The binder covers a patch of the target where β-strands and neighbouring loops lie beside a helix, mixing hydrophobic side chains with exposed backbone and acidic groups. The target is a HicB-like antitoxin domain-containing protein from Terriglobia, and the binder is a 63-residue helical minibinder. All structures and binding outcomes here are predicted by a model, with nothing measured in the laboratory.

Target sequence: MEHYQALFEPDRKAGGYVVTFPDFGYGVTQGETDEEAMDMAQDLLMLTIGDYIREGKQLPAPSRRRRAKFRCVLLPALQSAKVDLYTAFLAAGLKKAEFARRIGIPKTHIERLFSLRHHSRLDQIEAALRVLGKRLHVEVRPAA

Starting binder: MSELEERLDRVLSSFEGLPRESIRRSAERFAGRDLEVLVERMEEGQRRGNFRSVFSYLRRKMQ

Predicted complex (target, then binder):
Amino acid sequence: MEHYQALFEPDRKAGGYVVTFPDFGYGVTQGETDEEAMDMAQDLLMLTIGDYIREGKQLPAPSRRRRAKFRCVLLPALQSAKVDLYTAFLAAGLKKAEFARRIGIPKTHIERLFSLRHHSRLDQIEAALRVLGKRLHVEVRPAA
Amino acid sequence: MSELEERLDRVLSSFEGLPRESIRRSAERFAGRDLEVLVERMEEGQRRGNFRSVFSYLRRKMQ
Repeated sequence: MEHYQALFEPDRKAGGYVVTFPDFGYGVTQGETDEEAMDMAQDLLMLTIGDYIREGKQLPAPSRRRRAKFRCVLLPALQSAKVDLYTAFLAAGLKKAEFARRIGIPKTHIERLFSLRHHSRLDQIEAALRVLGKRLHVEVRPAA
Repeated sequence: MSELEERLDRVLSSFEGLPRESIRRSAERFAGRDLEVLVERMEEGQRRGNFRSVFSYLRRKMQ
């Protein structure tokens, strides 16, 4: 999954940070500390992408910003894989019903695969990606 | 434009040093009672000079 950057602006009157995602154009959250603001940014990103998925919309392309107040926000690995599955599904141009049929699952289970709140099994995500001619590649990197 | 939408436009026009456009677009996804509560919190935040109640409400409603 490509990374989105959040804009972290100090709230000079109340303290802490107000966080937005320029690439989405909506969504706002706040944290009283740097660490809380990052946690809230991750939650906001999941909710915002979840809105796009529920609406069947193509995600905006991530822009690259080099100023320090723009920080990359990472989704957890499971949610990142679901976002990549959703993107591959949209690119394939299939209807959800046809996609479910090709995987061999009920249409309602497609909604679970796309839901960032639902804990899907990794082998189910891999099976869905194979129908789209894709494979999941996993890489472990040093933490910050 | 409804009375509630006019109130929203007024309070947003007074925002300084906050991401007005992102807040505006976030508010546009609300309707009915939920939007009324959001606007009331924004109006209070304007009076107090502190919008933490607004951001707490937005977070809660996006879950």

At the outset, the binder's second helix lays Pro19, Ser22 and Ile23 on the target's strands, and its Arg29 pairs with target Asp51 and Glu55. Its fourth helix sets Phe55 on the strands and Arg59 and Met62 on the target's helix. Mutations are always in the binder, and each mutant is made from, and compared with, the best design so far.

For Glu21Asp + Ser26Leu + Met62Trp, predicted affinity declines. Ser26 loses the hydroxyl it needs to hydrogen-bond to the backbone of target Gly27, and a bulky ring replaces the flexible Met62 against target Leu44 and Leu47. Glu21 only grazed the target. The mutant has no reliable docked structure, and no single mutation can be blamed.

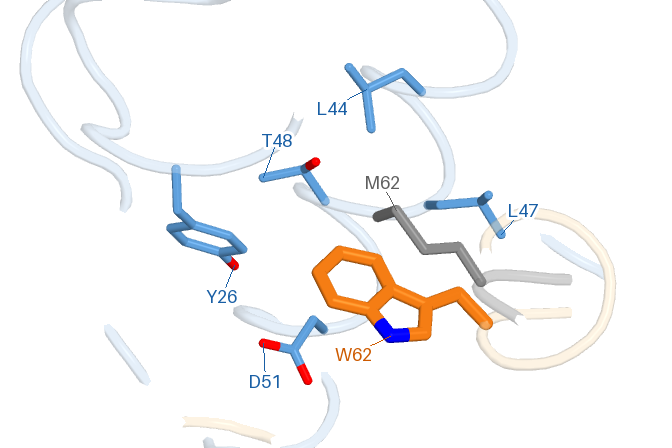
Met62Trp near target Leu44 and Leu47, with the old side chain gray, the new one orange and target residues blue. Throughout, dashed lines are the polar contacts of just the one model drawn; the text goes by what most predictions agree on, which may be fewer bonds.

What Leu18Glu does is greatly boost predicted binding, and it is kept. Leu18 only brushed target Asp11 and Val18, whereas Glu18 rests on target Leu7 and Pro22. Binder Ser22 also gains target Tyr26, and Met62 gains target Thr48, while some other contacts lapse. The glutamate forms no salt bridge, so a shift in how the binder sits may matter more than the charge.

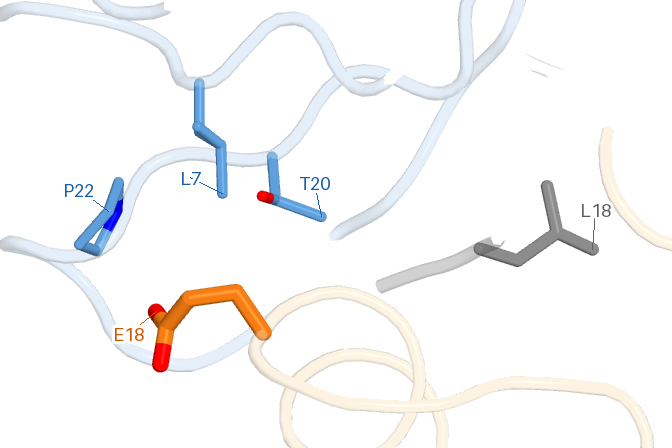
Leu18Glu near target Leu7, Thr20 and Pro22, with the old binder laid onto the new pose.

If the binder carries Met62Glu, it is predicted to bind far less strongly. Met62 lay against target Leu44, Leu47 and Thr48, and with glutamate the model cannot place the binder confidently. A negative charge is probably unwelcome among leucines and beside target Asp51.

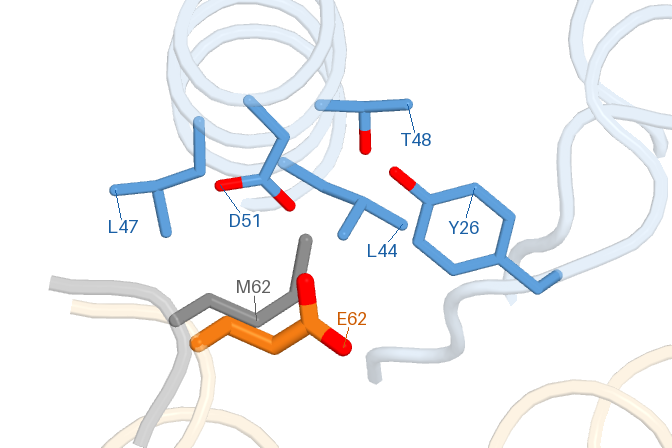
Met62Glu near target Leu44, Leu47, Thr48 and Asp51.

The computed result for Gln63Glu is essentially no change. Both versions of this terminal residue merely skim target Leu47 and Arg117, so the added charge finds no firm partner.

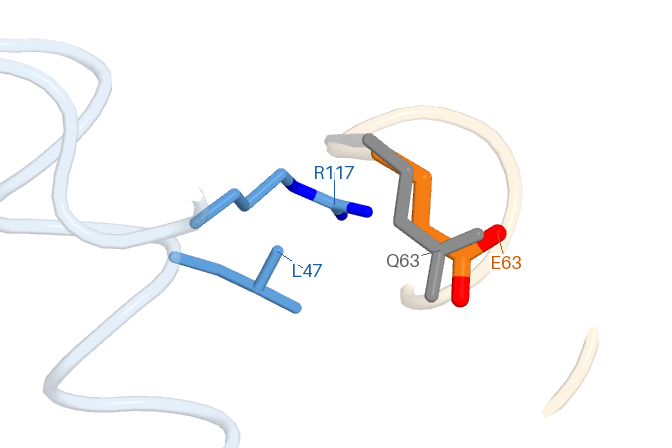
Gln63Glu near target Leu47 and Arg117.

With Ser22Ile, modelled affinity falls sharply. Ser22 sat against target Thr20 and Tyr26, and the mutant yields no dependable pose. The gap is probably too tight for a larger, branched side chain.

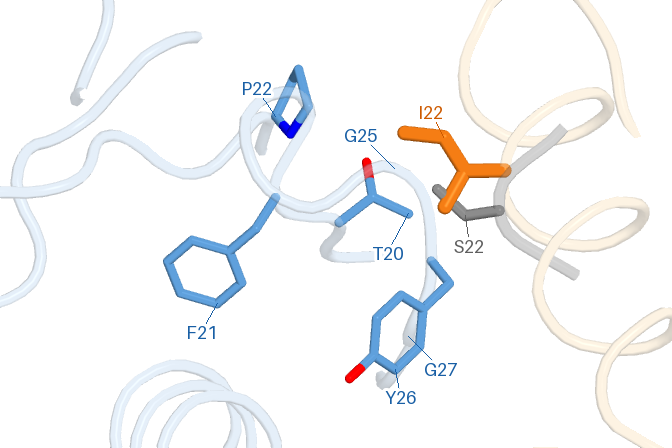
Ser22Ile near target Thr20 and Tyr26.

Arg25Gly far outperforms the best design so far in predicted binding and is carried forward. Arg25 leaned on target Gly25 and Tyr26, which glycine hardly reaches. The contacts do not explain the gain, though removing a long side chain may let the helix settle more comfortably against this target loop.

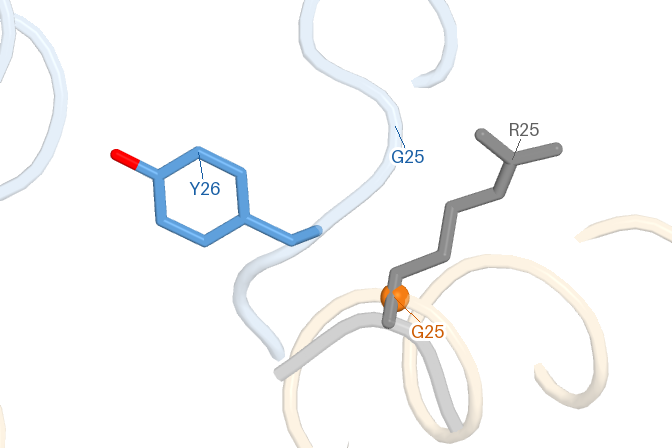
Arg25Gly near target Gly25 and Tyr26.

For Arg52Lys + Ser56Arg + Met62Gln, predicted affinity improves, and all three are kept. Lys52 preserves the salt bridge to target Glu32, and position 56 makes no lasting contact before or after. Gln62 gives up target Leu44 but still lies on Leu47, and its neutral amide hydrogen-bonds to target Thr48 and Asp51. Those bonds are a plausible source of the gain, although this mutant cannot separate the three changes.

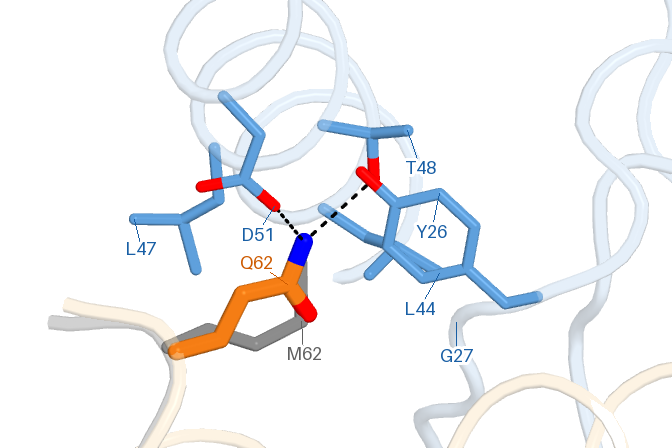
Met62Gln near target Leu44, Leu47, Thr48 and Asp51.

What Phe55Tyr does is leave predicted binding about where it was. Either ring covers target Val18, Val28 and Gln30, and the added hydroxyl picks up no hydrogen bond. The best design so far keeps phenylalanine.

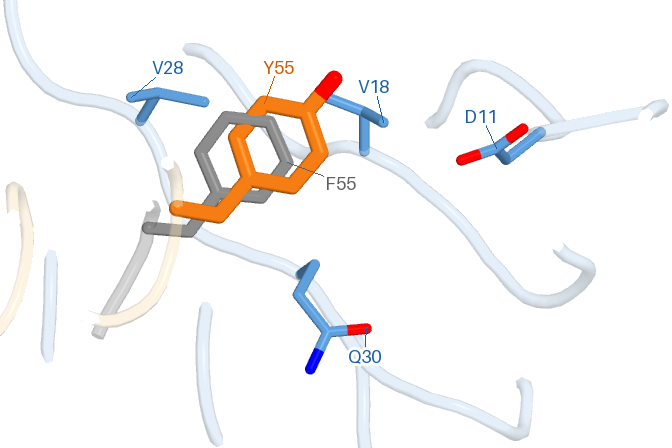
Phe55Tyr near target Val18, Val28 and Gln30.

Given Ser22Ala + Arg41Lys + Phe55Tyr, the binder is expected to bind about as strongly as before. Alanine fits against target Thr20 and Tyr26 as serine did, position 41 has no stable contact with the target, and Tyr55 again takes over the phenylalanine's contacts. None is kept.

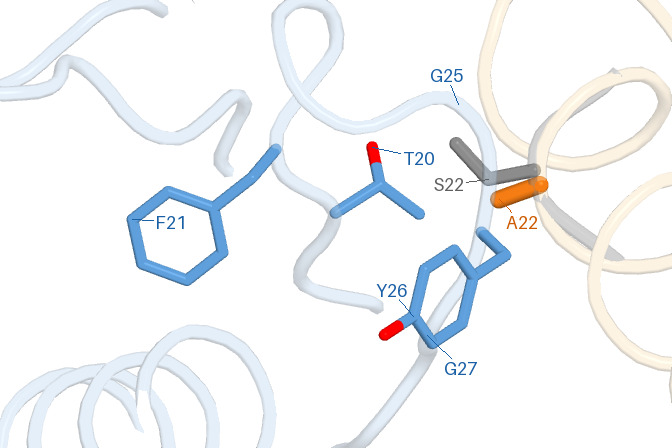
Ser22Ala near target Thr20 and Tyr26.

The computed result for Val11Ala + Ile23Leu + Phe55Tyr is a gain, and all three go forward. Position 11 lies outside the interface, Leu23 touches target Val28 more lightly than isoleucine did, and Tyr55 keeps the same partners. Binder Pro19 moves from target Leu7 to Val18. Since Phe55Tyr alone was neutral, the other mutations or the combination probably matter, but the contacts give no clear reason.

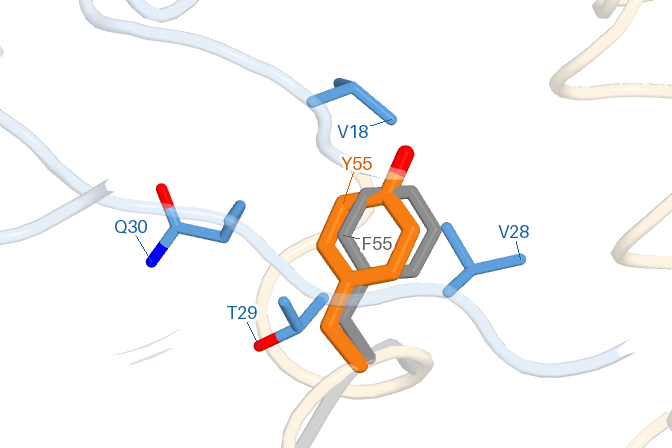
Phe55Tyr near target Val18, Val28, Thr29 and Gln30.

With Glu18Asp + Arg29Ala + Leu58Ala, modelled affinity drops steeply, and no trustworthy complex emerges. Alanine cannot replace Arg29's salt bridges to target Asp51 and Glu55 or its packing on target Tyr26, which makes that mutation the leading suspect. However, Asp18 also has less reach toward target Leu7 and Pro22, and Ala58 shortens a side chain that grazed target Val28.

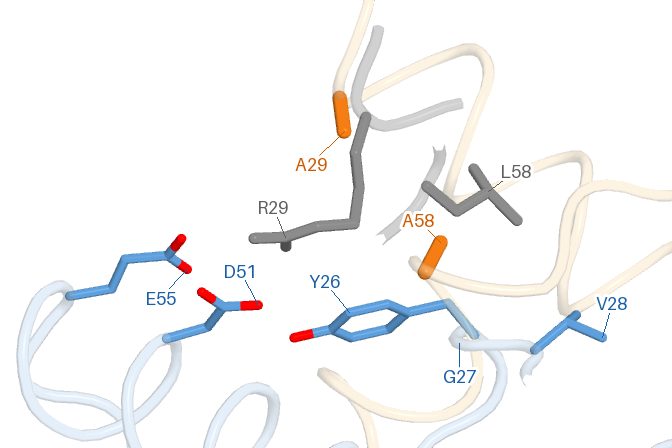
Arg29Ala and Leu58Ala near target Tyr26, Val28, Asp51 and Glu55, with the mutant laid onto the earlier design's pose.

Gly49Leu + Leu58Tyr + Arg59Tyr falls far short of the best design so far in predicted binding. Position 49 still only brushes target Lys13, while Tyr58 now presses on target Gly27 and Val28. Tyr59 keeps target Met40 and adds Leu47, but trades arginine's salt bridge with target Asp43 for a hydrogen bond. More contact need not mean a better fit: the lost charge pair, crowding by the rings or the loss of a flexible loop glycine could each be responsible.

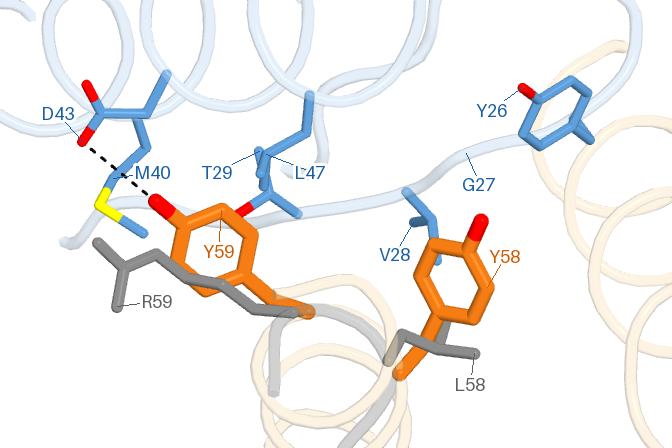
Arg59Tyr and Leu58Tyr near target Gly27, Val28, Met40, Asp43 and Leu47.

For Ser22Ala alone, predicted affinity holds steady, and serine stays. Alanine again nestles against target Thr20 and Tyr26, so the serine hydroxyl appears dispensable.

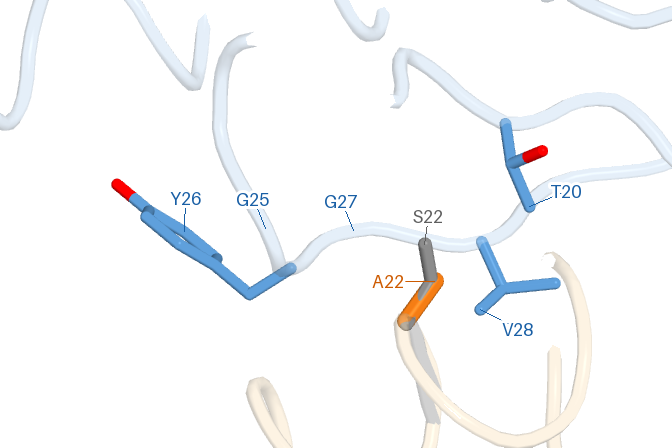
Ser22Ala near target Thr20, Tyr26 and Gly27.

What Ser22Thr does is greatly reduce predicted binding. Threonine still touches target Thr20 and Tyr26, but binder Pro19 comes off target Val18. Like isoleucine, threonine branches at the β-carbon, and even one extra methyl group seems too much for a space that accepts serine and alanine.

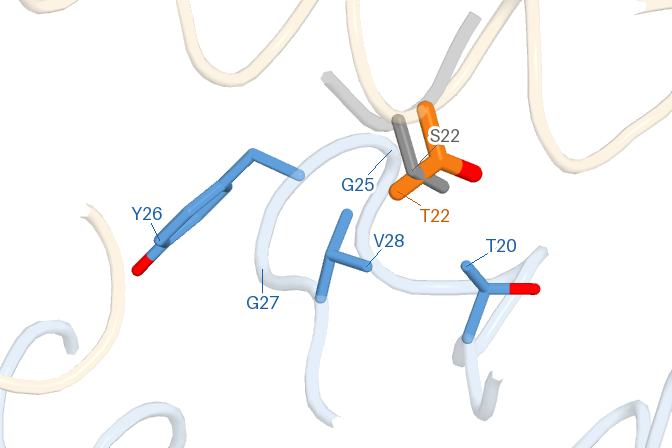
Ser22Thr near target Thr20, Tyr26 and Gly27.

If the binder carries Gln62Asn, it is expected to bind much more weakly. Asparagine keeps target Leu47 but loses the hydrogen bonds to target Thr48 and Asp51, presumably because its amide sits one carbon short. Binder Arg59 also loses its salt bridge to target Asp43. This supports the idea that glutamine's reach matters.

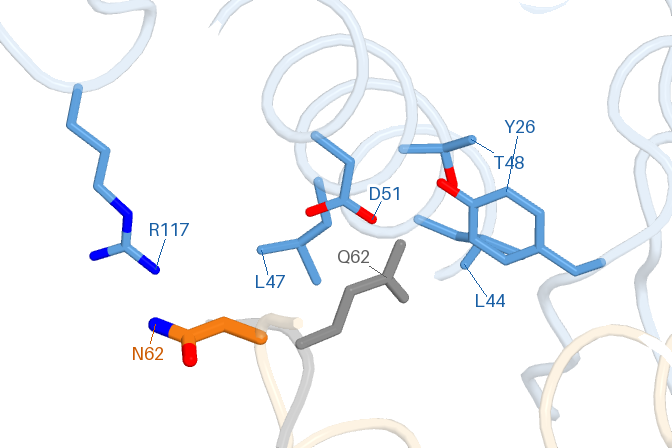
Gln62Asn near target Leu47, Thr48 and Asp51.

The computed result for Glu18Trp is no real change. The large ring lies on target Leu7 and Pro22 as glutamate did, suggesting an open site with room to spare.

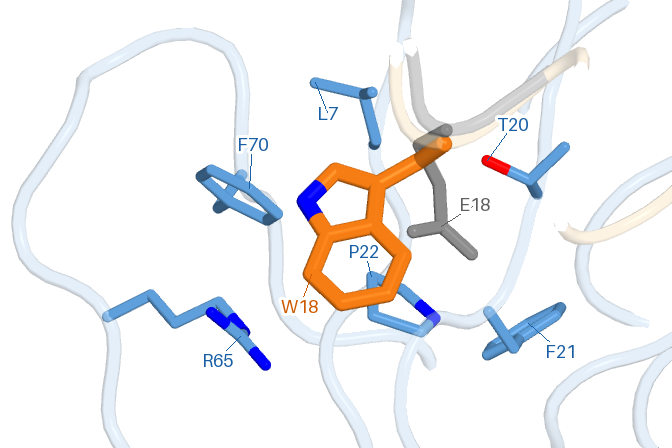
Glu18Trp near target Leu7 and Pro22.

With Glu18Leu, modelled affinity roughly matches the best design so far. The restored leucine now reaches target Leu7, Thr20 and Pro22, which it did not in the starting binder. The large earlier gain from glutamate therefore seems to depend on the surrounding sequence and pose. Glu18 stays.

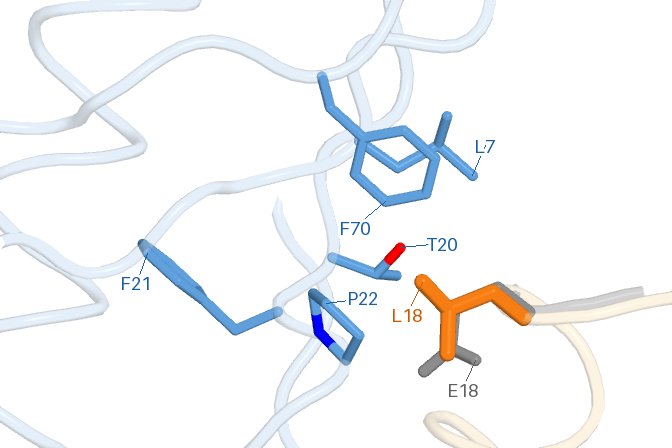
Glu18Leu near target Leu7, Thr20 and Pro22.

Leu58Met is on a par with the best design so far in predicted binding. Methionine makes fuller contact with target Val28 than leucine did, but binder Pro19 loses target Val18, and there is no net benefit.

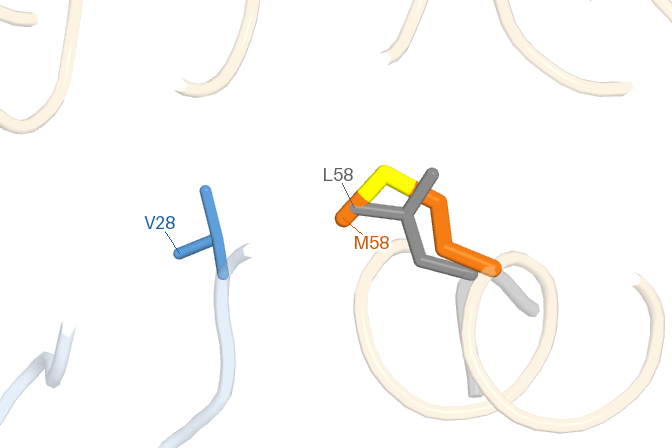
Leu58Met near target Val28.

For Pro19Leu + Arg59Lys + Gln62Lys, predicted affinity declines. Leu19 adds target Val28 to Val18. Lys59 leaves target Met40 and Asp43 for Thr29, and Lys62 forms a salt bridge with target Asp51 but loses the hydrogen bond to Thr48. A weaker hold on the target's helix is a reasonable explanation, though the effects cannot be separated.

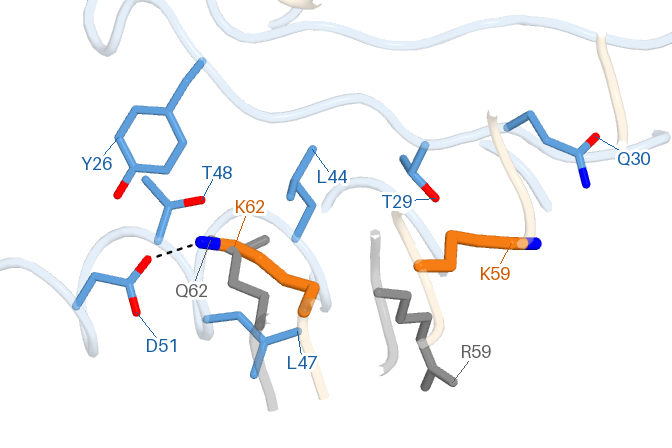
Gln62Lys and Arg59Lys near target Thr29, Leu47, Thr48 and Asp51.

The best design overall carries Val11Ala + Leu18Glu + Ile23Leu + Arg25Gly + Arg52Lys + Phe55Tyr + Ser56Arg + Met62Gln. It is predicted to bind far better than the starting binder, with a confidently modelled interface.

Final binder: MSELEERLDRALSSFEGEPRESLRGSAERFAGRDLEVLVERMEEGQRRGNFKSVYRYLRRKQQ

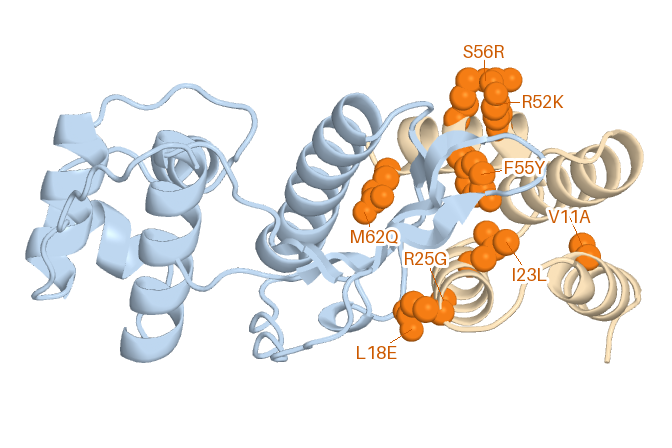
The whole final complex, with the target pale blue, the binder pale orange and side chains that differ from the start as orange spheres.

Along the target's strands and loops, the predictions favor a close fit. Binder position 22 should be serine or alanine against target Thr20 and Tyr26, and glycine is preferred to arginine at 25. Phenylalanine or tyrosine at 55 covers target Val18, Val28 and Gln30, while position 18 accepts glutamate, leucine or tryptophan in the improved binder. Pro19 on target Val18 and Ser26 bonded to the backbone of target Gly27 complete this side, although neither was changed alone.

Toward the target's acidic residues, the predictions favor long side chains that donate hydrogen bonds. The best-supported choice is binder Gln62, reaching target Thr48 and Asp51. The best design also pairs its Arg29 with target Asp51 and Glu55, its Arg59 with target Asp43 and its Lys52 with target Glu32. The clearest things to avoid are β-branched residues at 22 and glutamate or asparagine at 62. Replacing Ser26, Arg29 or Arg59 also looks risky, though that evidence comes only from mutants with several changes.